# Designing a minibinder against cyanate hydratase

The target is cyanate hydratase from Synechococcus sp.

Target sequence: MTSAITEQLLKAKKAKGITFTELEQLLGRDEVWIASVFYRQSTASPEEAEKLLTALGLDLALADELTTPPVKGCLEPVIPTDPLIYRFYEIMQVYGLPLKDVIQEKFGDGIMSAIDFTLDVDKVEDPKGDRVKVTMCGKFLAYKKW

Starting binder: SKAREAFKEEVLDAGDELEVYLVRKYEGASPGIQAILISLYQDIKDAIQRYDQAGDSREKLIENLKGILERFEERLAAQ

Modelled complex:
């Protein structure tokens, strides 16, 4: 379920024909991060909120909401029904344990940071069918031996 | 500057220790607790990025982190 401000932001973005890539150039922040602001999963600074709302032609009073930290993450886990989103669930179902094993072989026992972490999406053009490339880069946090 | 970069690294180091502690302490916890942890990590990430990329002062970062931790403890206690 999307919030009212998410719907306003998306509607304005569509109406102006502005892409997340273009907003990335305006704000100097990654386009996936900017999308997460739209979906109430990241908090904009006052300067970032003002730039975003100005570019979208929206009321600057909305900055109060964009700069207020939202509740992030799902309060109840719901398996997504959208096929594109669900594919990422499938990837972990198939490759979660292999990924863990390969990572632990390279790094030892630990976890990849959720805080010191970046996520990016690229299009890889291919005459036989374009590819979606998702890059995750997170600091490895070794478990301290007891 | 060097001073700003050093402080960012200090905060990241503390965040690393906290993250490892919480991940191990709450391994297998209920979905409600896991959602609270998710929000904590993302709030800390946001605060650090505002400092690093959006020009927040050191004092603003400290204030934000303090508020984030207080809200986290309140939400966790309500579980």
């Amino acid at each position: 379920m999307t919030s009212a401000i998410t719907e306003q932001l998306l509607k304005a973005k569509k109406a102006k024909g502005i892409t997340f890539t273009e907003l990335e150039q305006l704000l100097g922040r990654d386009e996936v991060w900017i999308a997460s602001v739209f979906y109430r999963q990241s908090t904009a600074s006052p300067e970032e909120a003002e730039k975003l709302l100005t570019a979208l032609g929206l009321d600057l009073a909305l900055a109060d909401e964009l700069t207020t930290p939202p509740v992030k993450g799902c309060l109840e886990p719901v398996i997504p029904t959208d096929p594109l989103i669900y594919r990422f669930y499938e990837i972990m179902q198939v490759y979660g344990l292999p990924l863990k094993d390969v990572i632990q072989e390279k790094f030892g026992d630990g976890i990849m940071s959720a805080i010191d972490f970046t996520l990016d999406v690229d299009k890889v053009e291919d005459p036989k069918g374009d590819r979606v490339k998702v890059t995750m880069c997170g600091k490895f946090l070794a478990y301290k031996k007891w | 500057s060097k001073a700003r970069e050093a402080f960012k690294e200090e905060v990241l180091d503390a965040g690393d220790e906290l993250e490892v502690y919480l991940v191990r302490k709450y391994e297998g916890a209920s979905p409600g607790i896991q959602a609270i942890l998710i929000s904590l990590y993302q709030d800390i990430k946001d605060a650090i990025q505002r400092y690093d990329q959006a020009g927040d002062s050191r004092e603003k970062l400290i204030e934000n982190l303090k508020g984030i931790l207080e809200r986290f403890e309140e939400r966790l206690a309500a579980q």

All structures and binding effects described here are computed predictions, not measurements.

## 1. What do leucine in place of Val20 and lysine in place of Gln53 do?

Predicted affinity holds steady, so the start remains the running best. On the binder's first helix, leucine touches target Leu141 and Tyr143, as valine does. On the second, lysine stays against target Arg29 but loses glutamine's hydrogen bond.

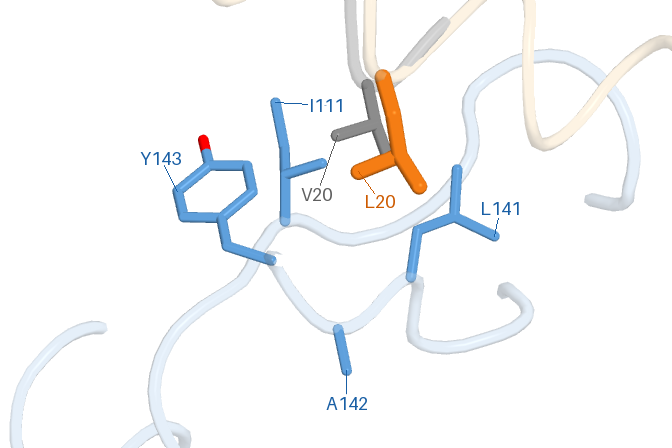
Leucine (orange) in place of Val20 (gray), with target Leu141 and Tyr143 (blue). Throughout, dashed lines are the polar contacts of just the one model drawn; a bond that most other predictions lack is treated as absent in the text.

## 2. How does phenylalanine in place of Tyr41 fare?

Computed binding is about the same. Either ring rests on target Ala114 and Ile115, suggesting that the hydroxyl adds little.

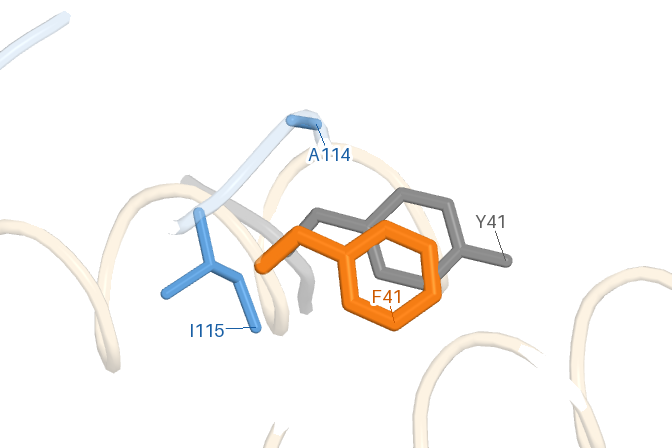
Phenylalanine in place of Tyr41, with target Ala114 and Ile115.

## 3. What about histidine in place of Asp16, glutamine of Arg24, leucine of Glu73 and glutamine of Ala78?

The variant underperforms in silico. Histidine gives up the salt bridge to target Lys139, while Gln24 still touches target Tyr143. Neither third-helix swap makes steady target contact, and no single cause is isolated.

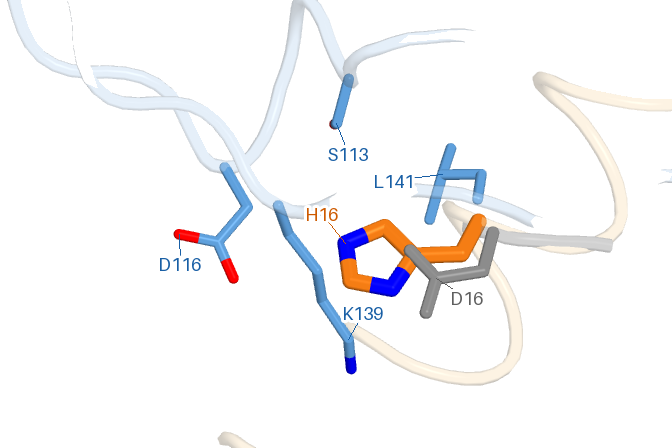
Histidine in place of Asp16, with target Asp116, Lys139 and Leu141.

## 4. What follows from glutamine in place of Arg24, leucine of Ile44, isoleucine of Lys45 and tryptophan of Gln49?

Predicted affinity falls sharply, and no reliable complex emerges. In the running best, Lys45 hydrogen-bonds to the target's Phe117 backbone, and Gln49 to target Arg29. Disturbing these bonds may contribute.

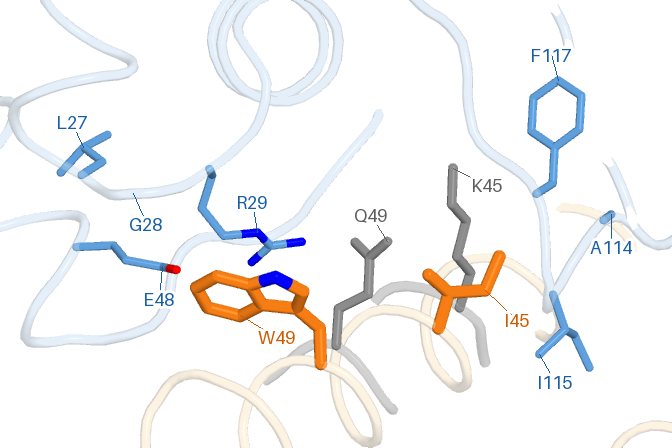
Tryptophan in place of Gln49 and isoleucine of Lys45, with target Arg29 and Phe117.

## 5. Does glutamine in place of Asp46 matter?

Computed binding hardly moves. The salt bridge to target Lys72 gives way to hydrogen bonds with target Ser42 and the Gln41 backbone, which may compensate.

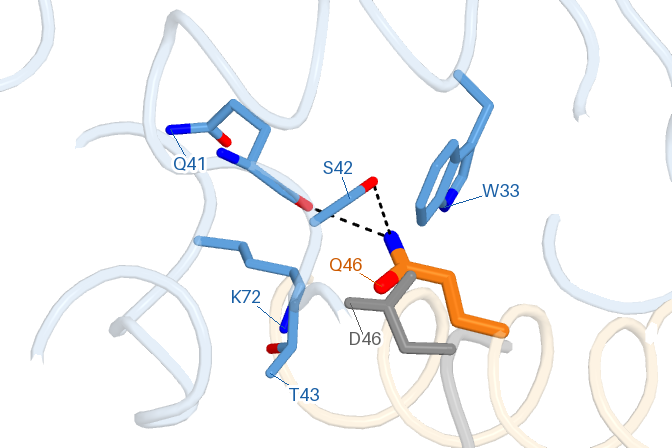
Glutamine in place of Asp46, with target Gln41, Ser42 and Lys72.

## 6. How do glutamine in place of Arg24, methionine of Gln34, aspartate of Gln49 and isoleucine of Leu69 fare?

They roughly match the running best in silico. Gln24 adds a hydrogen bond to the target's Lys144 backbone, and Asp49 trades a hydrogen bond with target Arg29 for a salt bridge. The other two make no steady target contact.

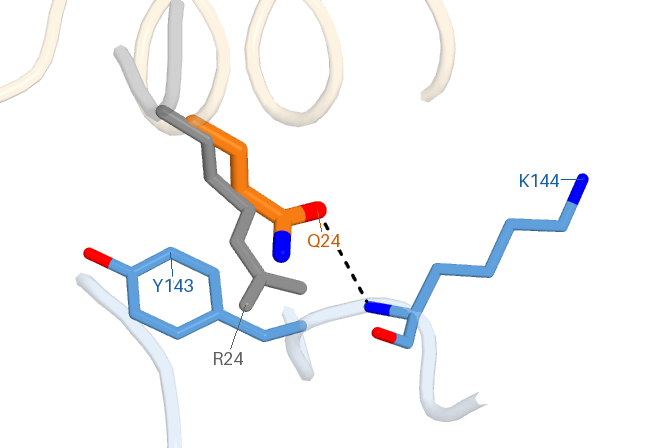
Glutamine in place of Arg24, with target Tyr143 and Lys144.

## 7. What about leucine in place of Val20, glutamine of Arg24, asparagine of Ser39 and glutamine of Arg50?

Predicted affinity rises, and all four swaps enter the running best. The first three keep their target partners, while Gln50 only grazes the region where arginine rested on target Ser45. Removing positive charge near target Arg29 may help, but that swap is not tested alone.

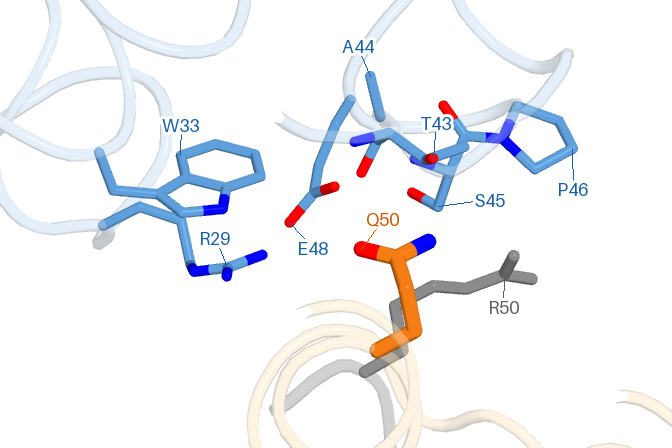
Glutamine in place of Arg50, with target Arg29, Ser45 and Glu48.

## 8. What do isoleucine in place of Asp16, tryptophan of Leu20, serine of Asp46 and tyrosine of Ala54 do?

Computed binding goes down steeply. Salt bridges to target Lys139 and Lys72 disappear, as do hydrogen bonds to target Thr43. New hydrogen bonds from the binder's Trp20 and Tyr54 apparently cannot compensate.

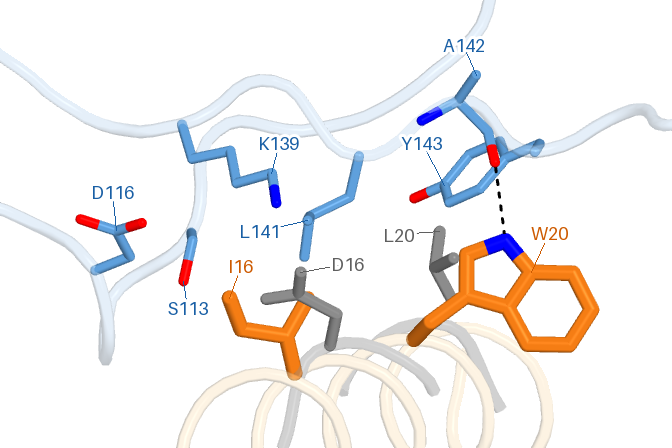
Isoleucine in place of Asp16 and tryptophan of Leu20, with target Lys139, Leu141 and Tyr143.

## 9. What follows from valine in place of Leu20 and asparagine in place of Gln50?

The pair outperforms in silico and is carried forward. The restored valine adds contact with target Trp146, as do binder Tyr21 and Gln24. Unlike the longer glutamine, Asn50 hydrogen-bonds to target Arg29 and the Thr43 backbone. Either swap could explain the gain.

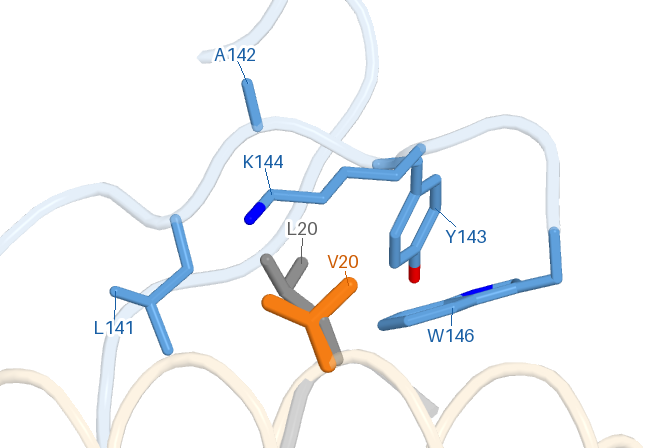
Valine in place of Leu20, with target Leu141, Tyr143 and Trp146.

## 10. How do lysine in place of Asp16, aspartate of Glu17, serine of Asn39 and glutamate of Lys60 fare?

Predicted affinity falls a long way, and the binder cannot be placed with confidence. Its Asp16 and Glu17 pair with target Lys139 and Lys144 in the running best, so reversing one charge and shortening the other side chain plausibly hurts.

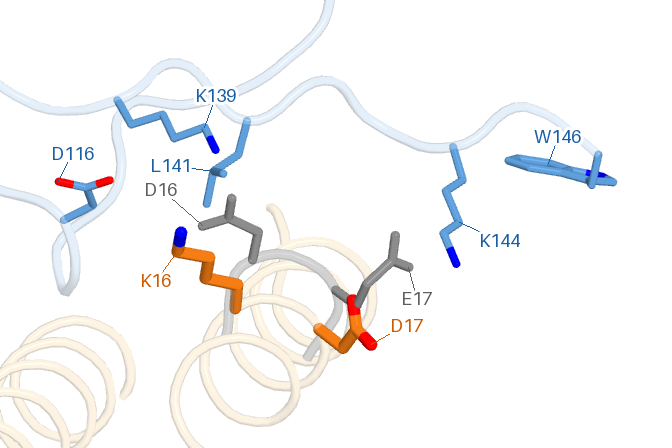
Lysine in place of Asp16 and aspartate of Glu17, with target Lys139 and Lys144.

## 11. What does methionine in place of Asp16 do?

Computed binding goes up slightly, giving a new running best. Methionine forfeits the salt bridge but still touches target Lys139 and Leu141, and adds target Ser113 and Asp116. Its flexible, uncharged chain may suit a patch bearing both charges.

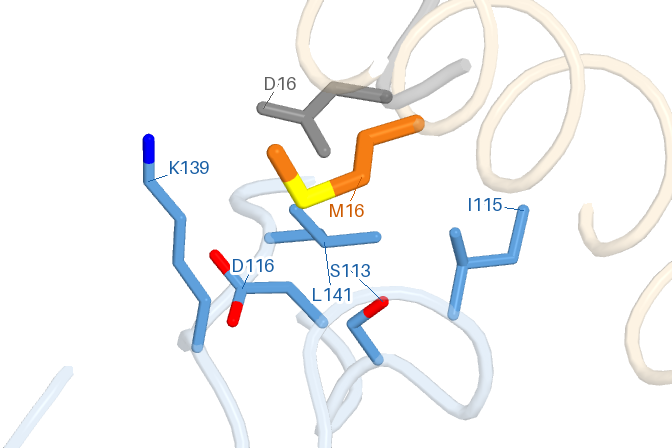
Methionine in place of Asp16, with target Ser113, Asp116, Lys139 and Leu141.

## 12. What about glycine in place of Val20, leucine of Ile44, and tryptophan of both Asp46 and Gln49?

This variant underperforms badly in silico. Glycine loses most of valine's hydrophobic contact, and Trp46 cannot form aspartate's salt bridge to target Lys72. These losses may outweigh Trp49 settling against target Arg29.

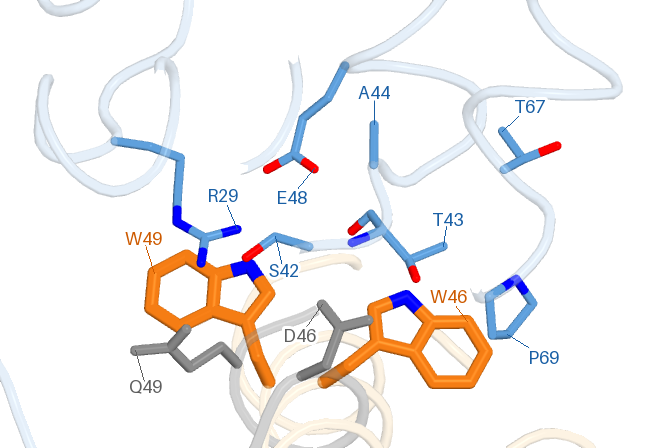
Tryptophan in place of Asp46 and Gln49, with target Arg29, Thr43 and Pro69.

## 13. What follows from alanine in place of Gly15, asparagine of both Met16 and Ala54, and isoleucine of Lys66?

Predicted affinity falls. Ala15 gains contact with target Ile115, but of methionine's partners Asn16 keeps only target Leu141, a plausible cause. The other swaps make little or no target contact.

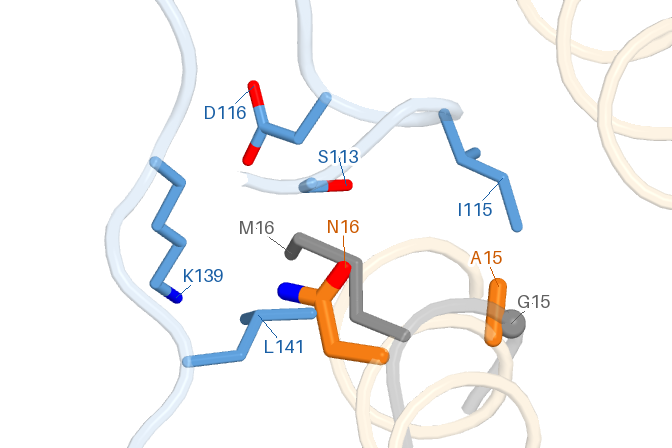
Asparagine in place of Met16 and alanine of Gly15, with target Ile115 and Leu141.

## 14. Does phenylalanine in place of Tyr41 matter now?

Computed binding again stays level, and tyrosine is kept. The ring loses target Ala114 but still meets target Ile115, which appears sufficient.

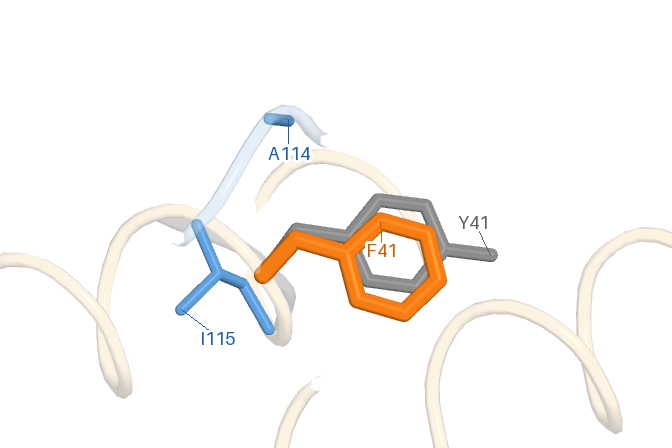
Phenylalanine in place of Tyr41, with target Ala114 and Ile115.

## 15. How does asparagine in place of Ala35 fare?

It underperforms in silico. Alanine, on the second helix, only brushes target Cys74, whereas asparagine hydrogen-bonds to the backbone of target Cys74 and Leu75. The added contacts do not explain the decline.

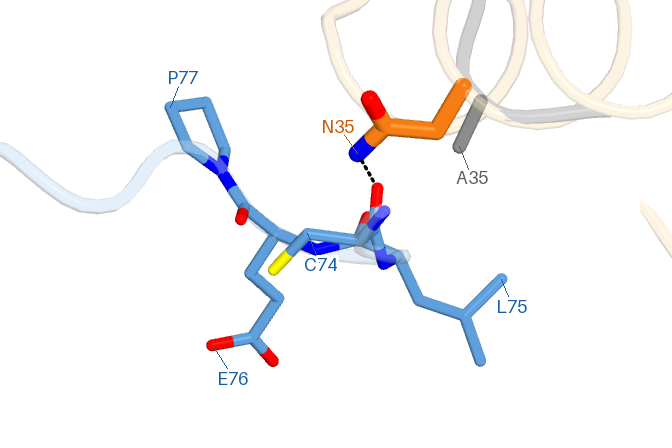
Asparagine in place of Ala35, with target Cys74 and Leu75.

## 16. What do glutamate in place of Asp46 and aspartate in place of Gln49 do?

Computed binding goes down slightly. Glutamate keeps aspartate's contacts and Asp49 stays peripheral, but neighboring Asn50 loses its hydrogen bonds to target Arg29 and Thr43, perhaps explaining the dip.

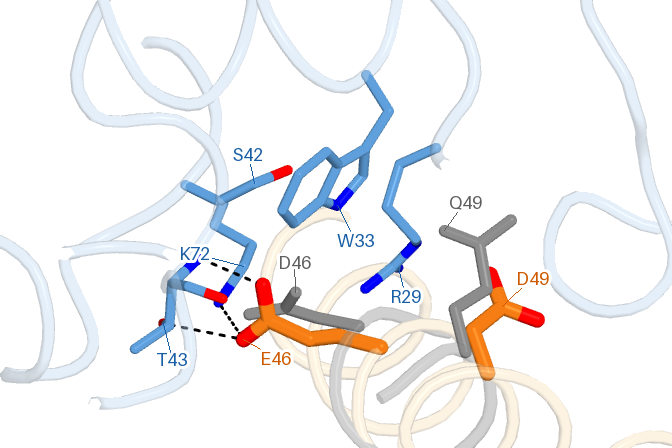
Glutamate in place of Asp46 and aspartate of Gln49, with target Arg29, Thr43 and Lys72.

## 17. What about lysine in place of Met16, histidine of Glu19, tryptophan of Tyr21 and tyrosine of Asp43?

Predicted affinity falls steeply, leaving no trustworthy model of the complex. The swaps remove Glu19, which hydrogen-bonds to target Ser113 and Ala114, and Asp43, which pairs with target Lys72. The new lysine may also repel target Lys139.

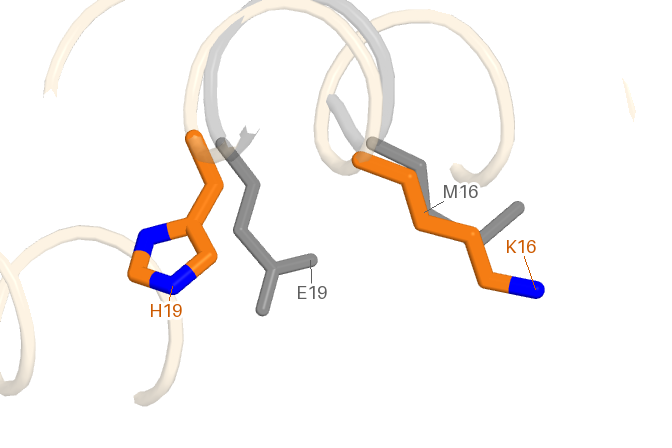
Histidine in place of Glu19 and lysine of Met16, with the old binder overlaid on the new pose and no target residue near enough to draw.

## 18. What does leucine in place of Val20 do alone?

Predicted affinity is essentially unchanged, so valine stays. Leucine gains target Ala142 and Lys144 but loses target Trp146, apparently an even trade.

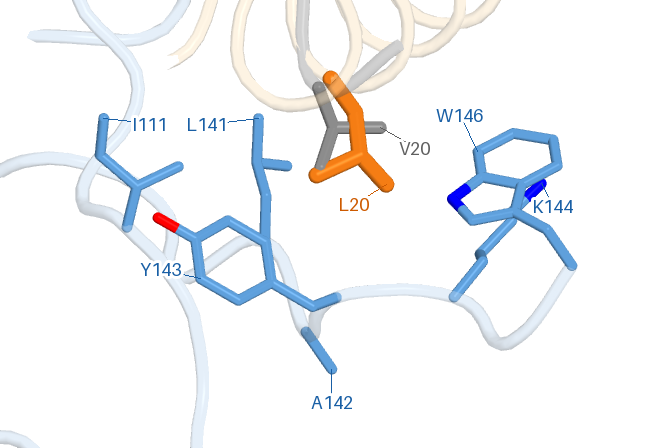
Leucine in place of Val20, with target Ala142, Lys144 and Trp146.

## 19. How do leucine in place of Met16 and valine in place of Gln24 fare?

Computed binding goes down. Leucine keeps most of methionine's contacts, but valine cannot make glutamine's hydrogen bonds to target Lys144 and Trp146. Binder Glu17 and Val20 also lose that tryptophan, suggesting a looser hold on the target's tail.

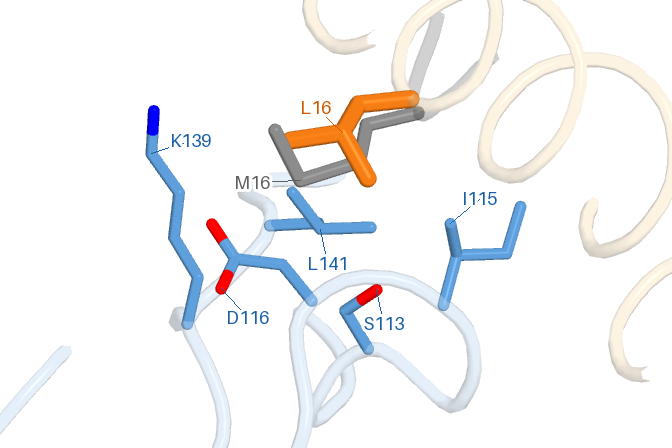
Leucine in place of Met16, with target Asp116, Lys139 and Leu141.

## What does this target want from a binder?

The overall best comes from trial 11 and far outperforms the start in silico. It carries methionine in place of Asp16, glutamine of Arg24, and asparagine of both Ser39 and Arg50.

Final binder: SKAREAFKEEVLDAGMELEVYLVQKYEGASPGIQAILINLYQDIKDAIQNYDQAGDSREKLIENLKGILERFEERLAAQ

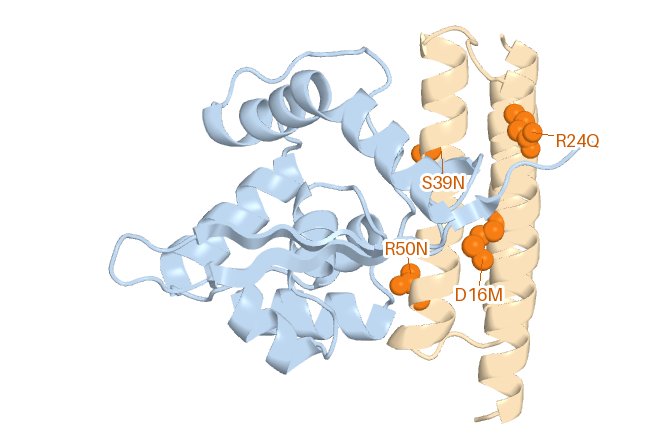
The final complex, with the target pale blue, the binder pale orange and side chains that differ from the start as orange spheres.

On the binder's first helix, the predictions favor flexible methionine at 16, by a small margin, and valine or leucine at 20, against target Leu141 and Tyr143. Glu19 and Gln24 supply hydrogen bonds to target Ser113 and Trp146, respectively.

On the second helix, they favor keeping an aromatic ring at 41 against target Ile115, with polar side chains nearby. Asn39, Asp43 and Asp46 surround target Lys72, although glutamine is tolerated at 46, and neutral Asn50 and Gln53 meet target Arg29.

The predictions disfavor asparagine at 35. Lysine at 16, glycine at 20, valine at 24, and serine or tryptophan at 46 also look worth avoiding, though each appears only alongside other swaps.